# Fitting a nanobody to a MoaD/ThiS family protein

A histidine sits on one strand of our target, a MoaD/ThiS family protein from Gammaproteobacteria, offering a ring that can both pack and form hydrogen bonds. The same site holds acidic side chains, a loop glycine and several hydrophobic residues.

Target sequence: MALVIFSSELQKFTGEERVEVSASTYRQLVDGILKRYPDMPPEEITEKAVSIDGMIIQDPLLDPVDENSEVHFLDRISGG

Starting nanobody: EVQLVESGGGLVQAGGSLRLSCVASGITLGDGVMAWYRQPPGNERDWVATIIDDIPYYADSVKGRFTVSRDNAKNTLYLQMNSLEPEDTATYYCWDYPYEIWGQGTLVTVSS

Residues are numbered sequentially along each chain, not by an antibody scheme, and the histidine is the target's His72. All structures and binding outcomes here come from computational prediction rather than measurement.

At the start, the nanobody's CDR2 loop covers the target's Asp53, Gly54, Glu70 and His72, while CDR3 meets Ala49, Ile56, Gln58 and the stretch from Leu74 to Ile77. Each mutation is made in the best nanobody so far, called the incumbent, and judged against it.

## 1. Tyr57→Arg

Tyr57 in CDR2 lies against the target's Asp53, Gly54, Glu70 and His72, and hydrogen-bonds to Glu70. What happens with a positively charged arginine beside those two acids?

Result: The mutant is predicted to bind far more weakly. No reliable pose emerges, which suggests that opposite charge cannot replace the fit of the tyrosine.

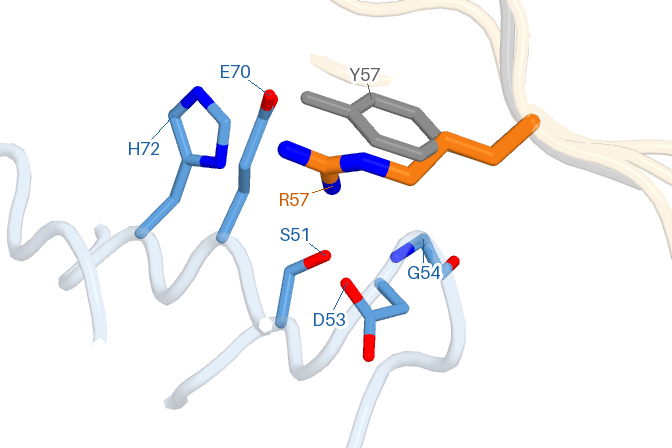
Tyr57→Arg laid onto the incumbent's pose, with the old side chain gray, the new one orange, and target residues Ser51, Asp53, Gly54, Glu70 and His72 blue. The close-ups each come from a single predicted structure, whose polar contacts are dashed; only those that persist from model to model count as bonds in the text.

## 2. Tyr97→Leu

Tyr97 in CDR3 touches the target's Ala49, Leu74, Asp75 and Arg76, and hydrogen-bonds to the backbone of Leu74 and Asp75. How does leucine compare?

Result: Predicted binding is essentially unchanged, and the incumbent stays. Leucine retains only the Ala49 and Leu74 contacts. Elsewhere, the nanobody's Tyr57 stops packing against target Glu70, and its Glu100 loses a hydrogen bond to target Gln58. Two new links may compensate: a backbone hydrogen bond from nanobody Pro98 to target Ile77, and a salt bridge from Glu100 to target Arg76.

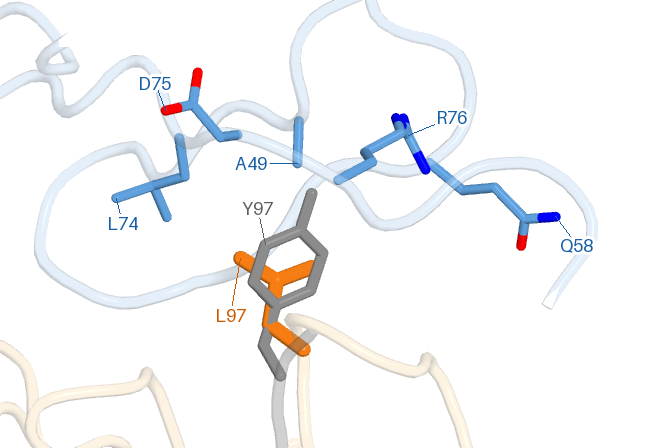
Tyr97→Leu with target residues Ala49, Gln58, Leu74, Asp75 and Arg76.

## 3. Ile52→Tyr

Ile52 in CDR2 rests against the target's His72. What if an aromatic tyrosine faces the histidine instead?

Result: This mutation is predicted to destabilize the complex severely, and the nanobody cannot be placed with confidence. The space beside His72 may suit only a compact, nonpolar side chain.

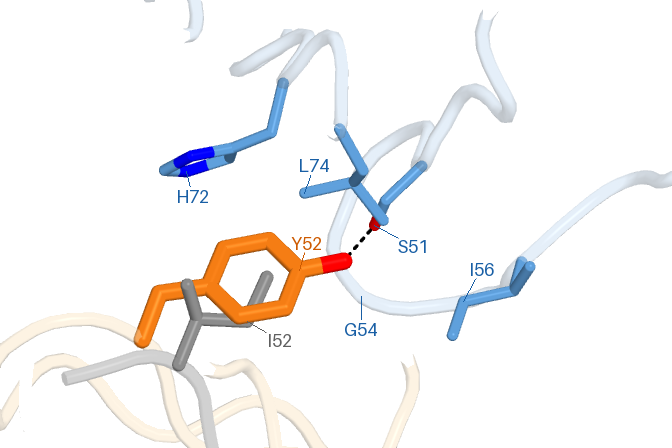
Ile52→Tyr with target residues Ser51, Gly54, Ile56, His72 and Leu74.

## 4. Thr50→Gly

Thr50 in CDR2 touches the target's Gly54 and hydrogen-bonds to its backbone. What follows when glycine removes the side chain?

Result: The mutant is predicted to bind more weakly, with no dependable pose. Losing the threonine hydroxyl, a natural partner for exposed backbone, is the likely cause.

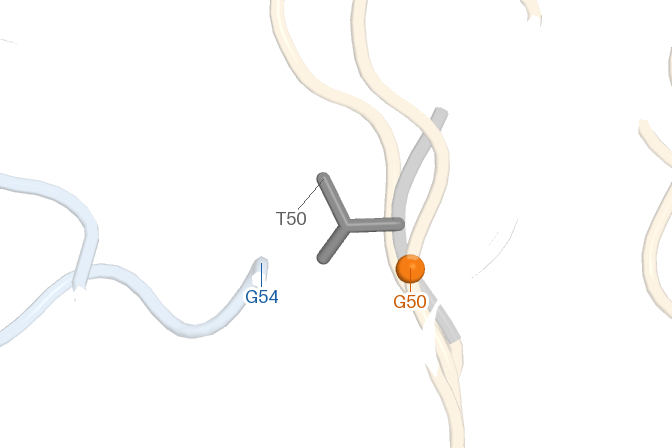
Thr50→Gly beside the target's Gly54.

## 5. Tyr57→Lys

Lysine would put a flexible, positively charged chain where Tyr57 meets the target's Asp53, Gly54, Glu70 and His72. How does it fare?

Result: Much weaker binding is predicted, and the docking is uncertain. Lysine probably cannot reproduce the flat ring and precisely held hydroxyl of tyrosine.

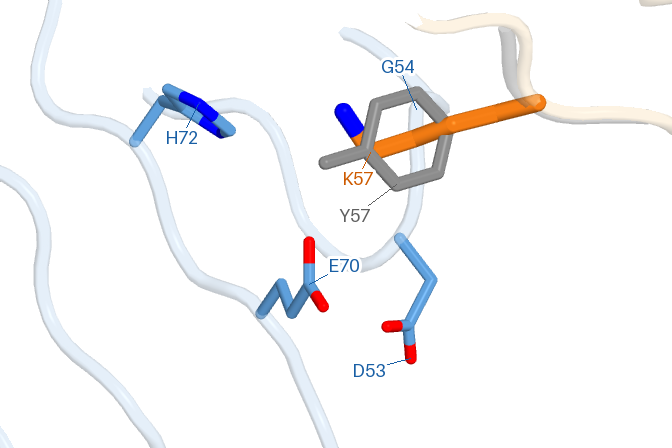
Tyr57→Lys laid onto the incumbent's pose, with target residues Asp53, Gly54, Glu70 and His72.

## 6. Pro56→Leu

Pro56 in CDR2 makes no consistent contact with the target. What does leucine do here?

Result: The mutation is predicted to stabilize the complex, and this mutant becomes the incumbent. Leu56 has no consistent target contact either, but its neighbor Tyr57 gains a hydrogen bond to the target's His72. Proline restricts the backbone, so replacing it may let the tyrosine settle into a better position.

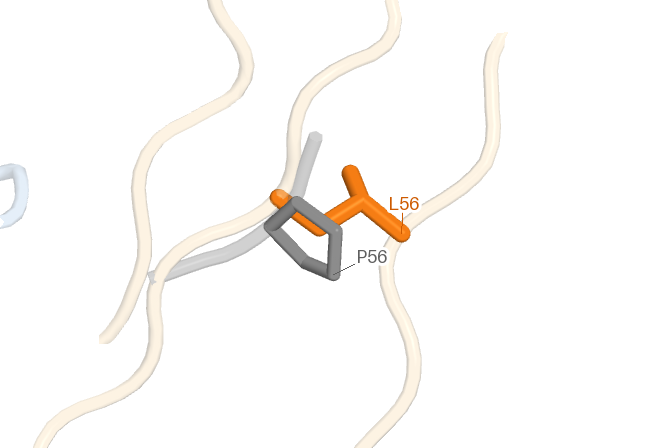
Pro56→Leu, with no target residue near enough to be drawn.

## 7. Pro98→Phe

In the incumbent, Pro98 of CDR3 touches the target's Arg76 and Ile77. What is the effect of a large, aromatic phenylalanine?

Result: The mutant is predicted to bind more tightly and takes over as incumbent, carrying both Leu56 and Phe98. Phe98 lies against target Ile77, and the nanobody's Tyr97 gains contact with target Ile56, while its Glu100 loses the hydrogen bond to target Gln58. Better hydrophobic packing plausibly outweighs that loss.

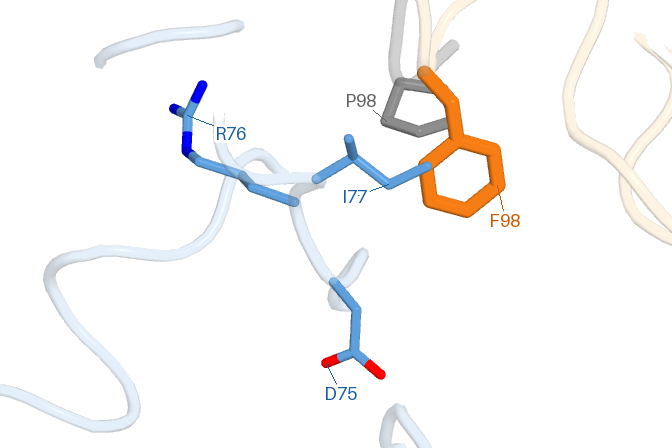
Pro98→Phe with target residues Asp75, Arg76 and Ile77.

## 8. Tyr57→Trp

Tyr57 now hydrogen-bonds to both Glu70 and His72 of the target, while packing against them and against Asp53 and Gly54. How does tryptophan, another aromatic, compare?

Result: A large loss of stability is predicted. Tryptophan touches the same four residues but makes neither hydrogen bond, which suggests that covering this patch is not enough without the hydroxyl.

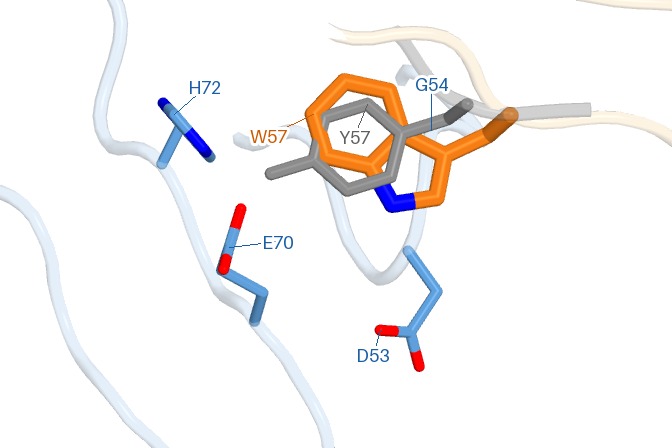
Tyr57→Trp with target residues Asp53, Gly54, Glu70 and His72.

## 9. Tyr57→His

Histidine is a smaller aromatic that can donate and accept hydrogen bonds. What happens when it replaces Tyr57 beside the target's Glu70 and His72?

Result: This mutant is predicted to bind much more weakly and has no well-defined pose. Its ring nitrogens probably fall short of where the tyrosine hydroxyl reaches.

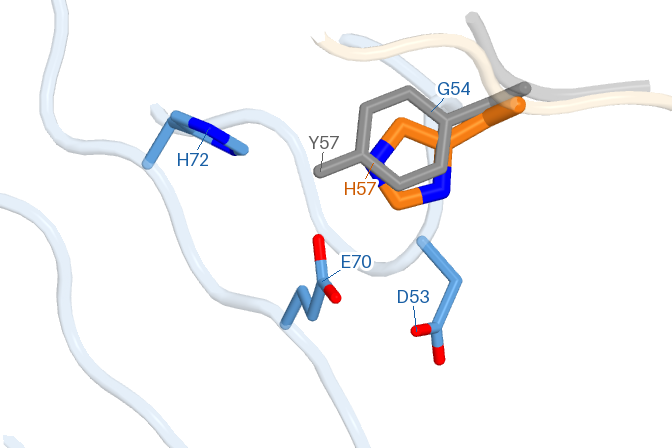
Tyr57→His with target residues Asp53, Gly54, Glu70 and His72.

## 10. Ile52→Gln

Ile52 presents a hydrocarbon surface to the target's His72. What if glutamine offers a polar amide instead?

Result: The change is predicted to destabilize the complex greatly, leaving no trustworthy contacts to inspect. The amide may be costly to bury and a poor match for a space that isoleucine fills.

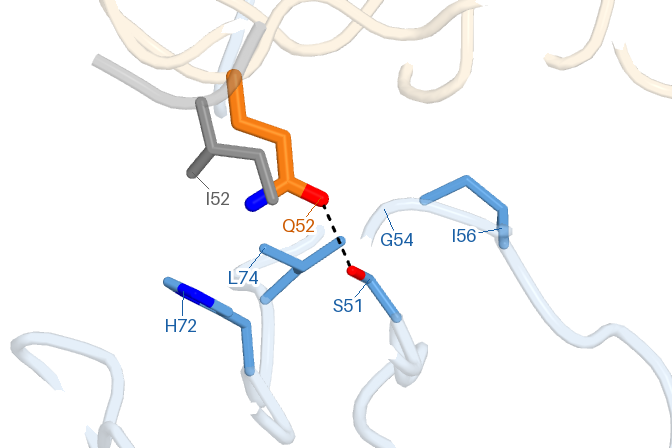
Ile52→Gln with target residues Ser51, Gly54, Ile56, His72 and Leu74.

## 11. Ile52→Tyr

Ile52 still touches the target's His72, but the nanobody has acquired Leu56 and Phe98 since mutant 3. How does tyrosine fare in this background?

Result: Once again the mutant is predicted to bind far more weakly, without a settled pose. The repeat points to a local problem, probably the bulk of the ring.

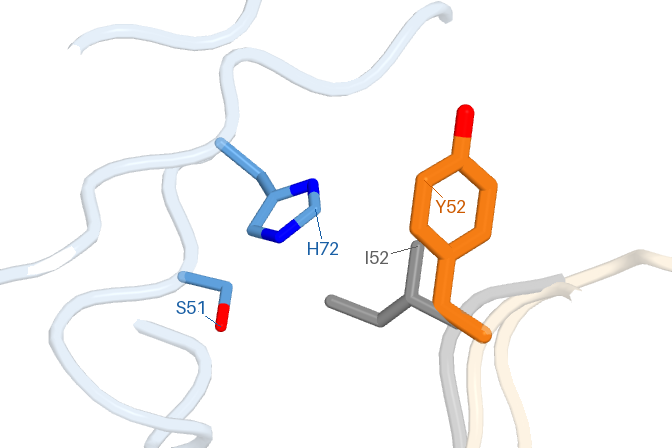
Ile52→Tyr laid onto the incumbent's pose, with target residues Ser51 and His72.

## 12. Tyr57→Leu

Tyr57 both packs against and hydrogen-bonds to the target's Glu70 and His72. What does a purely hydrophobic leucine do there?

Result: Predicted binding weakens sharply, and no convincing arrangement appears. Leucine has no polar group for either residue, which likely explains much of the loss.

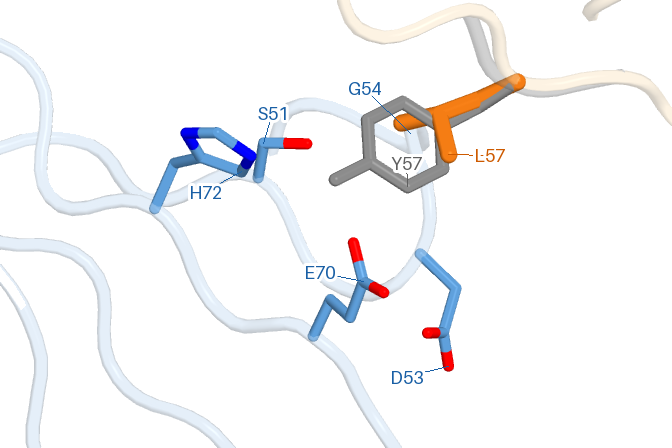
Tyr57→Leu laid onto the incumbent's pose, with target residues Ser51, Asp53, Gly54, Glu70 and His72.

## 13. Tyr57→Pro

Proline would stiffen the backbone where Tyr57 spans the target's Asp53, Gly54, Glu70 and His72. How does the complex respond?

Result: It is predicted to be strongly destabilized, with the nanobody's position unresolved. Proline presumably forfeits the tyrosine's reach and hydrogen bonds, and may also distort CDR2.

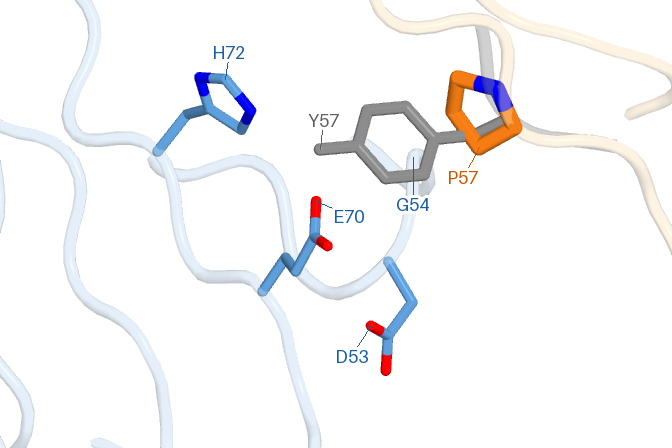
Tyr57→Pro laid onto the incumbent's pose, with target residues Asp53, Gly54, Glu70 and His72.

## 14. Phe98→Val

Phe98 leans on the target's Ile77. What changes with valine, which is also hydrophobic but smaller?

Result: The mutant is predicted to bind more weakly. Valine still reaches Ile77, but the target's Leu74 loses both its contact with nanobody Val33 and its backbone hydrogen bond with nanobody Tyr97. Phenylalanine may therefore help seat the surrounding residues.

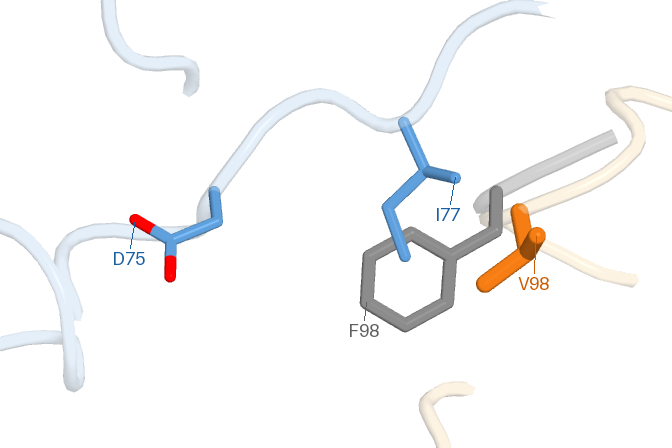
Phe98→Val with target residues Asp75 and Ile77.

## 15. Thr50→Ile

Thr50 sits against the target's Gly54 and bonds to its backbone. What about isoleucine, similarly branched but larger and nonpolar?

Result: Isoleucine is predicted to destabilize the complex heavily, and no clear pose is found. Like glycine it lacks the hydroxyl, and its extra bulk may also crowd the target's backbone.

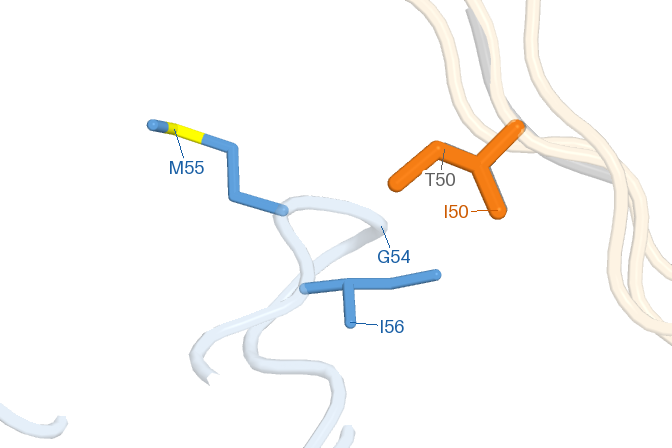
Thr50→Ile laid onto the incumbent's pose, with target residues Gly54, Met55 and Ile56.

## 16. Glu100→Leu

In the incumbent, Glu100 of CDR3 only grazes the target's Gln58 and Arg76. What comes of replacing it with leucine?

Result: Weaker binding is predicted. Leucine just brushes Gln58, and such faint contacts do not explain the outcome. One possibility is that the glutamate supplies a longer-range attraction to Arg76.

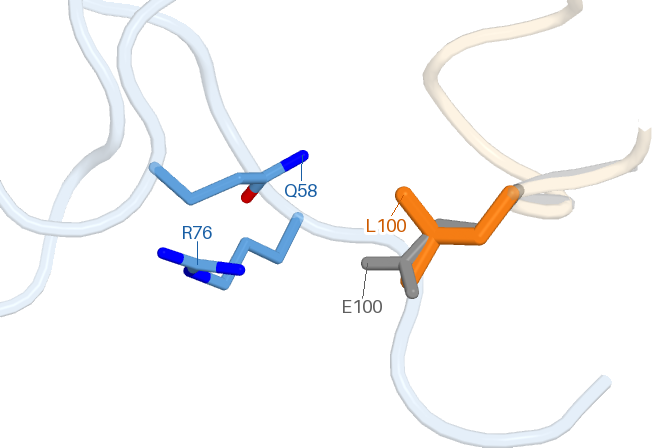
Glu100→Leu with target residues Gln58 and Arg76.

## 17. Tyr57→Thr

Tyr57 hydrogen-bonds to the target's Glu70 and His72. How does threonine, which also carries a hydroxyl, perform?

Result: The mutant is predicted to bind far more weakly, and its placement is unreliable. Threonine's hydroxyl sits close to the backbone, probably too far from those partners.

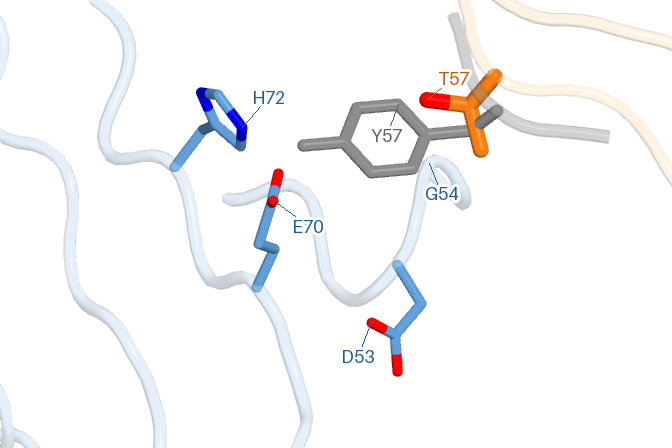
Tyr57→Thr with target residues Asp53, Gly54, Glu70 and His72.

## What this target wants from a binder

The best design overall is Pro56→Leu + Pro98→Phe. It is predicted to bind far more tightly than the starting nanobody, with a confidently modelled interface.

Final nanobody: EVQLVESGGGLVQAGGSLRLSCVASGITLGDGVMAWYRQPPGNERDWVATIIDDILYYADSVKGRFTVSRDNAKNTLYLQMNSLEPEDTATYYCWDYFYEIWGQGTLVTVSS

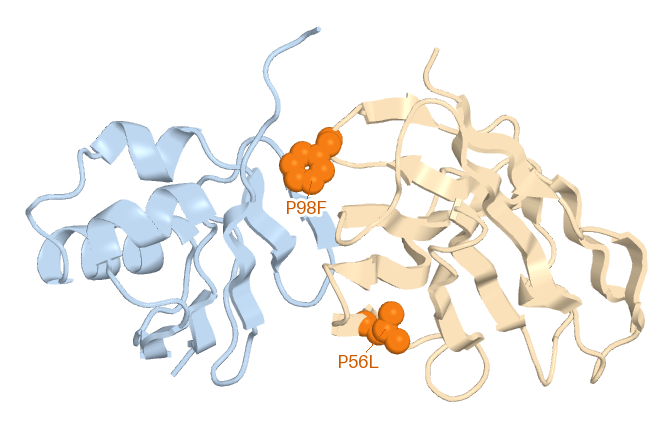
The whole final complex, with the target pale blue, the nanobody pale orange, and the side chains of Leu56 and Phe98 as orange spheres.

In CDR2, the predictions favor three closely fitted side chains. Position 57 calls for tyrosine, which covers the target's Asp53 and Gly54 and hydrogen-bonds to its Glu70 and His72. Position 52 suits a compact, nonpolar isoleucine against that histidine, and position 50 a threonine that bonds to the Gly54 backbone. At position 56, leucine is favored over proline, apparently for an indirect effect on Tyr57.

In CDR3, the favored contacts are largely hydrophobic. Phenylalanine at 98, against target Ile77, does better than proline or valine. Tyr97 lies across the target's Ala49, Ile56, Leu74 and Asp75, although leucine serves about equally in the starting background. The nanobody's Val33, Trp47 and Trp95 add packing against target Leu74, Met55 and Ile56 respectively, but their importance is untested.

The predictions argue against replacing Tyr57, even with a positive charge or another aromatic, and against putting a bulky or polar residue at 52. They also disfavor removing the hydroxyl at 50 or trading the glutamate at 100 for leucine, however little that glutamate seems to touch.